Interviewer: What surface does this binder cover?

Designer: A patch of loops and helices on an alphaproteobacterial protein that contains a co-chaperone DjlA N-terminal domain. The binder is a nanobody. Every structure and outcome here is predicted, and nothing is measured.

Interviewer: The target sequence is: MGDPQDNSQALFGPITAEKKSGFSMQELVTEFPDHPNDWSIPEAFLCLILSAAFADGRIAEQEQEEIRALSHRSRTLKNLDQNELAQVNRIVLKRRADRPDWLAEACEALPKDMHLAVFAHCLDIALADGVLVPSEAEFLEKLIGLLTITEEEAKLITKVISLKNRF

The starting nanobody, numbered sequentially rather than by an antibody scheme, is: EVQLVESGGGLVQPGGSLRLSCAASGFTFERFLMSWVRQAPGKGLEWIGRIYHMGYPYYNPSLKSLVTISRDNSKNTLYLQMNSLRAEDTATYYCARQLNNIGGLSYWGQGTTVTVSS

Computed backbone of the complex, before any changes:
Amino acid sequence: MGDPQDNSQALFGPITAEKKSGFSMQELVTEFPDHPNDWSIPEAFLCLILSAAFADGRIAEQEQEEIRALSHRSRTLKNLDQNELAQVNRIVLKRRADRPDWLAEACEALPKDMHLAVFAHCLDIALADGVLVPSEAEFLEKLIGLLTITEEEAKLITKVISLKNRF
Amino acid sequence: EVQLVESGGGLVQPGGSLRLSCAASGFTFERFLMSWVRQAPGKGLEWIGRIYHMGYPYYNPSLKSLVTISRDNSKNTLYLQMNSLRAEDTATYYCARQLNNIGGLSYWGQGTTVTVSS
Repeated sequence: MGDPQDNSQALFGPITAEKKSGFSMQELVTEFPDHPNDWSIPEAFLCLILSAAFADGRIAEQEQEEIRALSHRSRTLKNLDQNELAQVNRIVLKRRADRPDWLAEACEALPKDMHLAVFAHCLDIALADGVLVPSEAEFLEKLIGLLTITEEEAKLITKVISLKNRF
Repeated sequence: EVQLVESGGGLVQPGGSLRLSCAASGFTFERFLMSWVRQAPGKGLEWIGRIYHMGYPYYNPSLKSLVTISRDNSKNTLYLQMNSLRAEDTATYYCARQLNNIGGLSYWGQGTTVTVSS
């Protein structure tokens, strides 16, 4: 993680200071978390999407394009402005690098009714160039074990998404 | 566009109670953390607390006994209940959409003013 060839930090551009509301306030930080999982839904969602596309610590150009497109269409991500997307991306990458249990944490943070849908998105992204490389397959198997989806559901989604990406 | 509109402020006696509301629109409210922040006249911003999408609140420890944050995701509305109000609670109260547990309050309303005076 953090390979010199890692291009994922640039996926959504630099963090900017521009605001769209009538008020601009400095970021407020608290030091007293008592919530067992501190992932926001956008962070957890993007974390899984990005991780499905990683091969040797980087994301291929076609997969970057698919992730950017998803960020504009997804009901989870489209409400984030570009600065928020960049901040979420930065935080996700840092957590993946620093936290040994980042994947399990991200999965737990997602509402259970999103689990099958996020698996479908991850699979779609991993298959963007029509080929599922070993590292992507390993990630997807691990994801199945962490999400509340059945083997039958995973097989069905895999069949549908594979067919979709053949053409 | 993101819009947050606070309401429910006004004049209240010391020891009284007040409930503030924040109407949200322009985003998928139930998927975001929300915060309340206040600013007393001539003072800096003071974070009151945040509430997670599932309704779990987390408070500034110095205010925990005085406030309750709740949300109604079906109505896209955030609430702040304040009890045992003191003159020092006089402030403009803002709701804000919070990006994550460490900050990111890029969108917030124009505020509602609470005056605690005998």

What does Y107Q in CDR3 do?

Designer: It is expected to give a weaker binder than the start. Neither design has a reliable placement on the target, so contacts cannot say why.

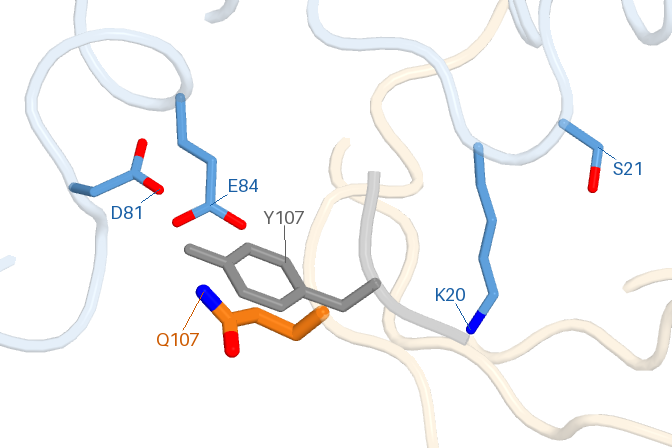
Y107Q near target Asp81 and Glu84, with the old side chain gray, the new one orange and target residues blue. These views use one predicted model apiece and draw its polar contacts as dashes; the text goes by what most predictions agree on, which may be fewer bonds.

Interviewer: And S106D, next door?

Designer: That is inferior to the start by the score. It adds negative charge to CDR3, but the docking is too uncertain to interpret.

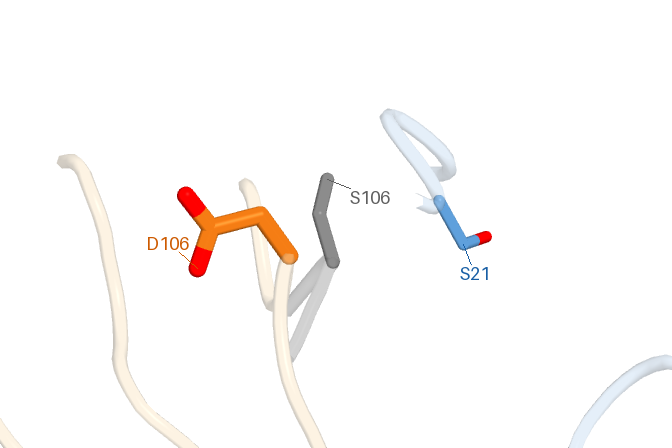
S106D near target Ser21, with the old binder laid onto the new pose.

Interviewer: What about R97K, also in CDR3?

Designer: A weaker binder is expected. Lysine keeps the charge with fewer hydrogen-bond donors, though without a trustworthy complex that is only a possible reason.

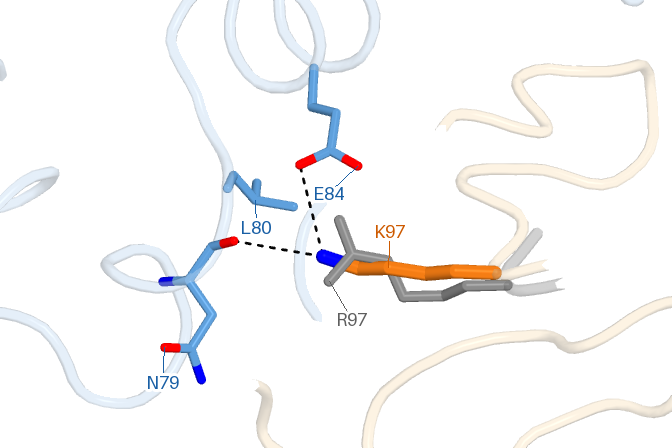
R97K beside target Asn79, Leu80 and Glu84.

Interviewer: How does Y107F fare?

Designer: By the score, it is inferior to the start. Only a hydroxyl goes, and the binding mode remains unresolved.

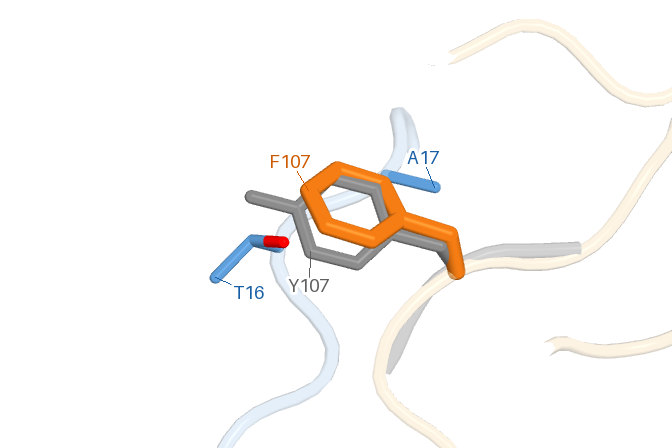
Y107F near target Thr16 and Ala17, with the old binder superimposed on the new pose.

Interviewer: And F27T in CDR1?

Designer: It is expected to be a weaker binder, so the start remains the running best. A small polar side chain replaces an aromatic ring, with no dependable contacts to compare.

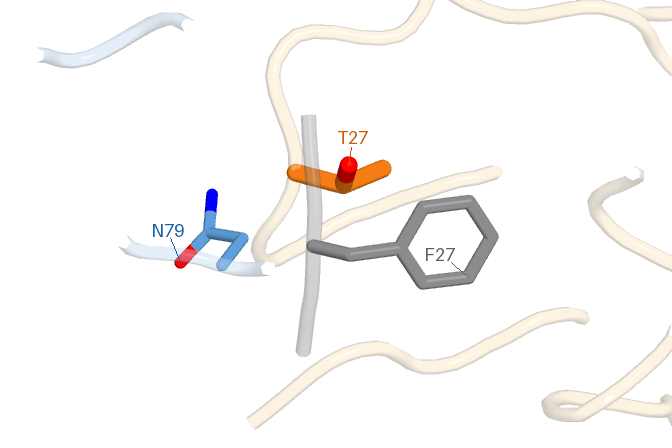
F27T beside target Asn79.

Interviewer: What happens with N100S in CDR3?

Designer: This design is expected to be a far stronger binder and becomes the running best. The nanobody now has a credible placement, with its Ser100 hydrogen-bonding to target Glu43. A short hydroxyl side chain may fit against that carboxylate more easily than asparagine's larger amide.

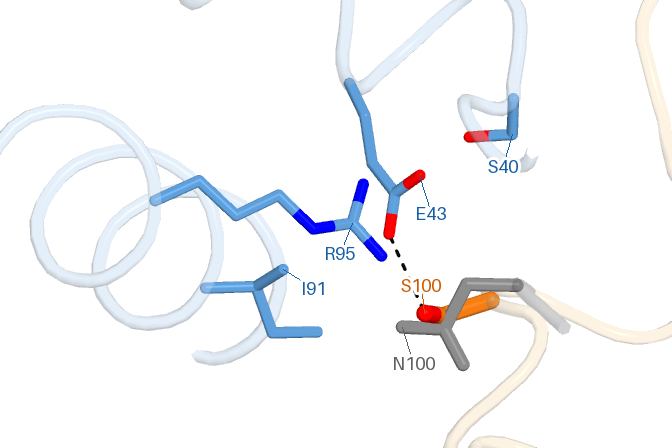
N100S among target Ser40, Glu43, Ile91 and Arg95.

Interviewer: On that background, what does R50K in CDR2 do?

Designer: It is far inferior by the score and is dropped. Binder Arg50 forms a salt bridge with target Asp34, whereas with lysine the whole placement becomes uncertain. Arginine's reach and forked tip seem to matter beyond its charge.

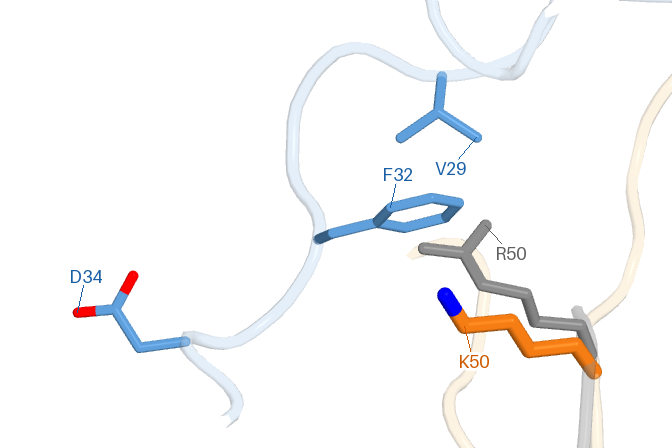
R50K near target Val29, Phe32 and Asp34.

Interviewer: And N101S in CDR3?

Designer: The prediction is a weaker binder than the running best. Binder Asn101 rests against target Asp38 and hydrogen-bonds to target Arg95, while serine bonds to target Glu43 instead. Elsewhere, binder Arg31 gains a salt bridge to target Asp113, but binder Phe27 and Thr28 let go of target Asn79. The losses may outweigh the gains.

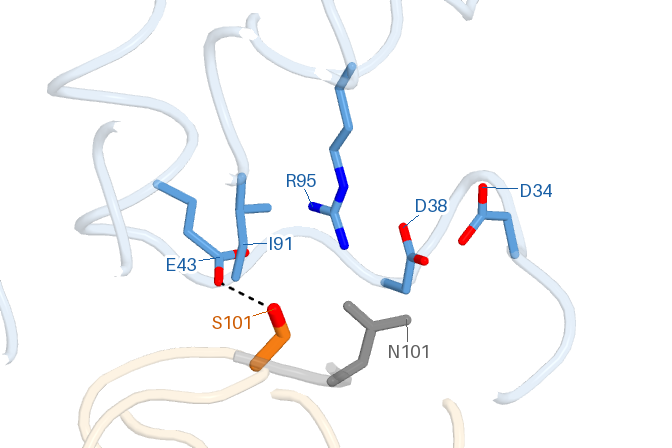
N101S among target Asp38, Glu43 and Arg95.

Interviewer: What about R31F in CDR1?

Designer: It is superior by the score and is carried forward. Arginine lies against target Ile41 and Arg75, hydrogen-bonding to the latter's backbone and to target Thr76. Phenylalanine gives up those bonds but packs against all three, and binder Trp108 picks up target Met25. A neutral ring plausibly suits this partly hydrophobic spot better than another positive charge.

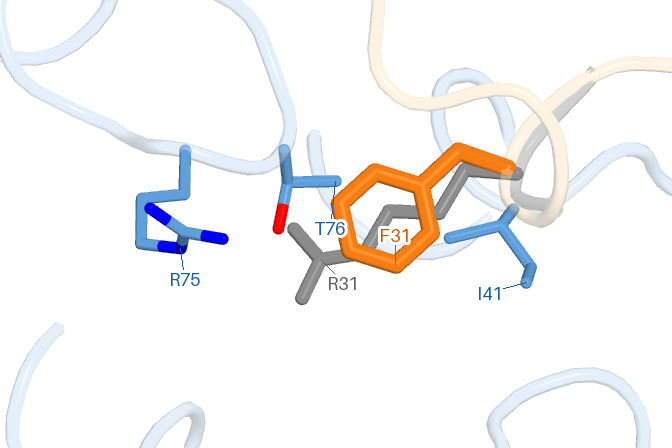
R31F beside target Ile41, Arg75 and Thr76.

Interviewer: How does N101G compare with that design?

Designer: It is expected to be a stronger binder and takes over as the running best. Here asparagine touches target Asp34 and bonds to target Arg95, while glycine only grazes target Asn37, Asp38 and Glu43. The nanobody shifts, bringing its Ser106 against target Glu84 and breaking the bridge from its Arg50 to target Asp34. Since serine does not help at this position, the benefit may come from glycine's backbone freedom.

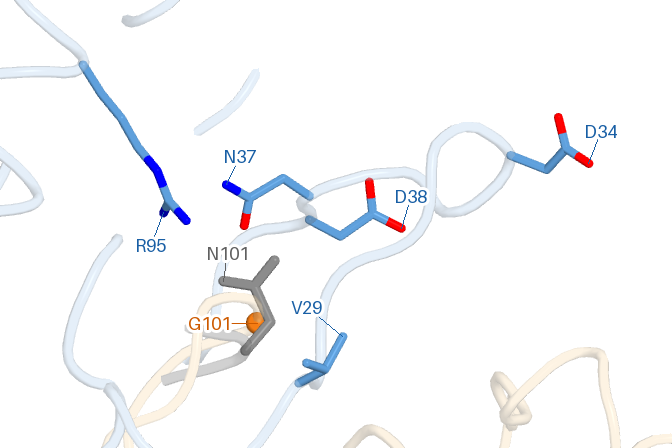
N101G among target Asp34, Asn37, Asp38 and Arg95.

Interviewer: What does R97E do?

Designer: A far weaker binder is expected, so arginine stays. Binder Arg97 bonds to the backbone of target Asn79 and forms a salt bridge with target Glu84. Glutamate puts a negative charge beside that acid and probably repels it. The nanobody moves, and its Phe27 and Thr28 lose target Asn79, which new contacts at its Phe31 and Leu33 apparently cannot offset.

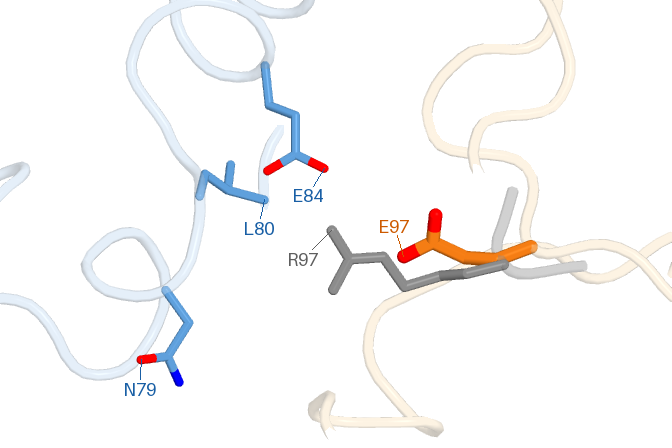
R97E beside target Asn79, Leu80 and Glu84.

Interviewer: And Y52N in CDR2?

Designer: By the score it is superior, making it the running best. Tyrosine leans on target Asp38 and bonds to its backbone. Asparagine bonds to that residue's side chain and to the backbone of target Asn37. Binder Arg50 gains a salt bridge with target Asp38, and binder Phe31 a backbone hydrogen bond with target Ile41, although some packing on target Arg75, Asn79 and Leu80 is lost. The smaller residue may let CDR2 settle against this acidic loop.

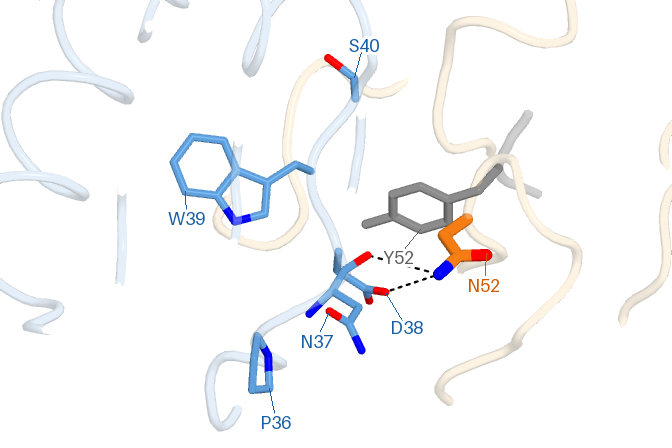
Y52N beside target Asn37, Asp38 and Trp39.

Interviewer: What about E30Y in CDR1?

Designer: It is about level by the score and is not kept. Tyrosine packs against target Ile41, which glutamate merely brushes, and binder Leu33 reaches target Trp39. However, binder Asn52 loses its bond to target Asp38, so the changes may cancel.

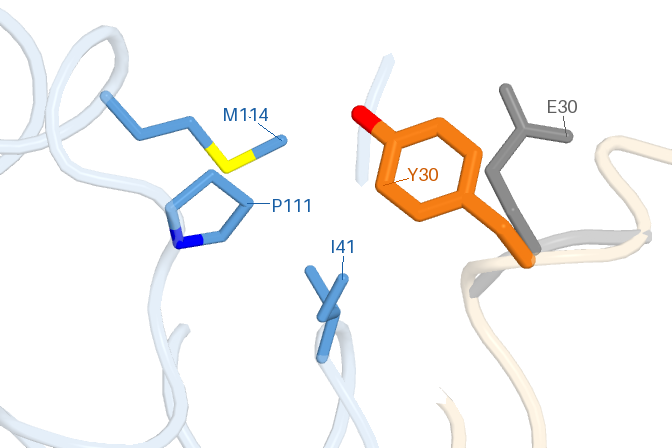
E30Y near target Ile41, Pro111 and Met114.

Interviewer: How does Y107L fare?

Designer: Predicted binding is essentially unchanged, and the running best stands. Tyrosine bonds to target Asp81 and lies against target Glu84, while leucine makes no lasting contact. Binder Thr28 and Phe32 also lose target Asn79, and binder Trp47 gains target Thr30. The contacts do not explain why this costs so little.

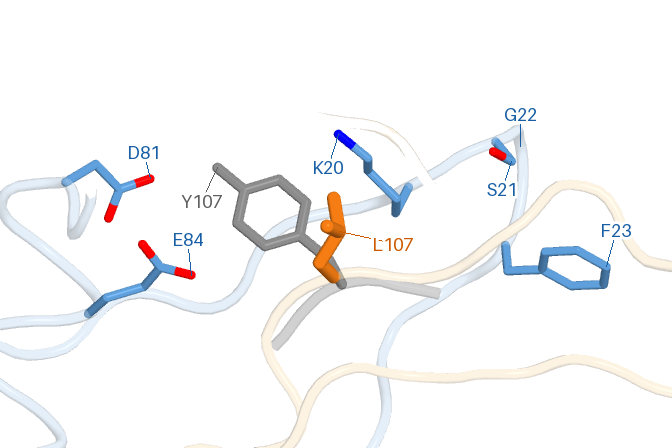
Y107L near target Phe23, Asp81 and Glu84.

Interviewer: And H53A in CDR2?

Designer: The two designs are comparable by the score, so histidine stays. It touches target Ile41 and Ala109 and bonds to the latter's backbone. Alanine keeps none of this, and the bond from binder Asn52 to target Asp38 also goes. Those interactions seem to bring little net benefit.

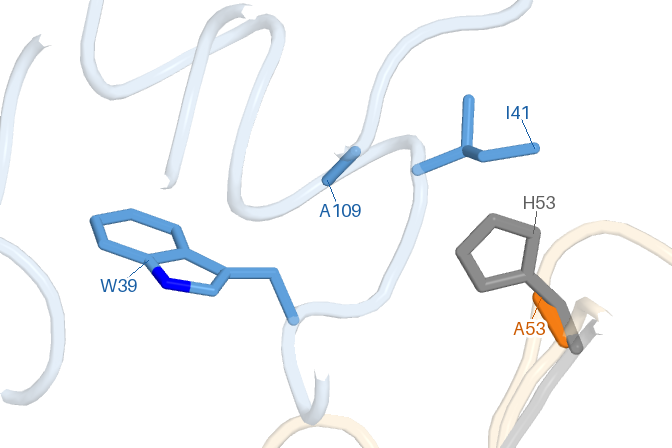
H53A near target Trp39, Ile41 and Ala109.

Interviewer: What does F31Y do?

Designer: It is expected to bind about as well and is not carried forward. Both rings pack against target Ile41, Pro42 and Thr76, with the same backbone bond. Tyrosine adds target Met114, but binder Val37 loses target Leu28 and binder Asn52 loses its bond to target Asp38. The shared ring appears to be what counts.

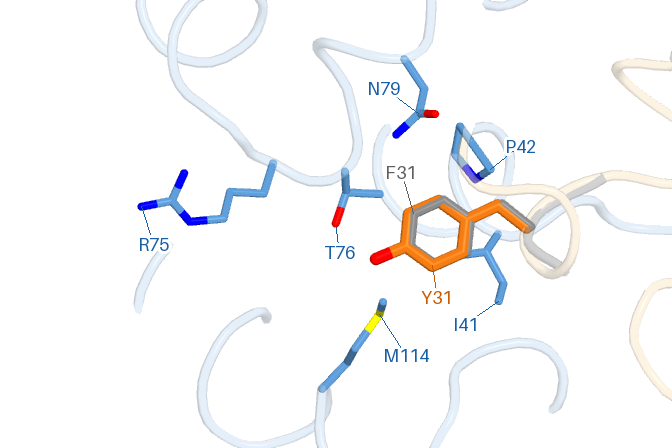
F31Y among target Ile41, Pro42, Thr76 and Met114.

Interviewer: Which design is best overall?

Designer: The one with the mutations R31F, Y52N, N100S and N101G. It is expected to be a far stronger binder than the start, and its interface is confidently predicted. Its sequence is: EVQLVESGGGLVQPGGSLRLSCAASGFTFEFFLMSWVRQAPGKGLEWIGRINHMGYPYYNPSLKSLVTISRDNSKNTLYLQMNSLRAEDTATYYCARQLSGIGGLSYWGQGTTVTVSS

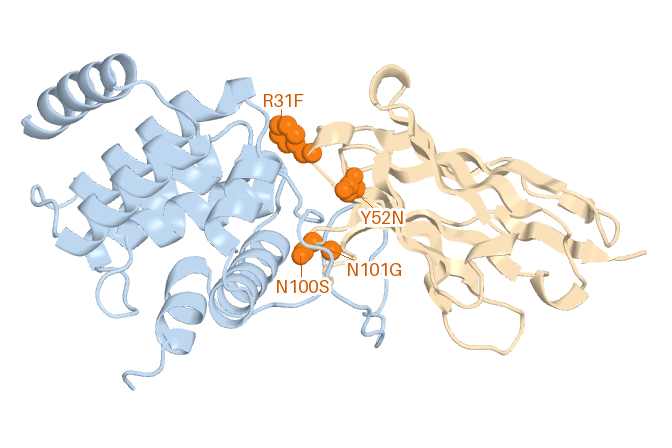
The final complex, with the target pale blue, the binder pale orange and side chains that differ from the start as orange spheres.

Interviewer: So what does this target want from a binder?

Designer: In CDR3, the predictions favor serine at 100, bonding to target Glu43 and Arg95, and glycine at 101, whose backbone bonds to that of target Asp38 in the final complex. They favor arginines at binder positions 50 and 97, facing target Asp38 and Glu84 respectively, an aromatic ring at 31 over target Ile41 and Pro42, and a compact polar asparagine at 52.

Around these, binder Leu99 and Ile102 lie along a target helix, and framework Val37, Leu45, Trp47 and Trp108 cover target Phe23, Met25, Leu28 and Phe32, though no mutation probes those binder positions. Binder positions 30 and 53 look tolerant. Position 107 accepts leucine in the best design, although glutamine and phenylalanine are inferior in the starting one.

The predictions argue against asparagine at binder positions 100 and 101, serine at 101, lysine in place of either arginine, and a negative charge at 97 facing target Glu84.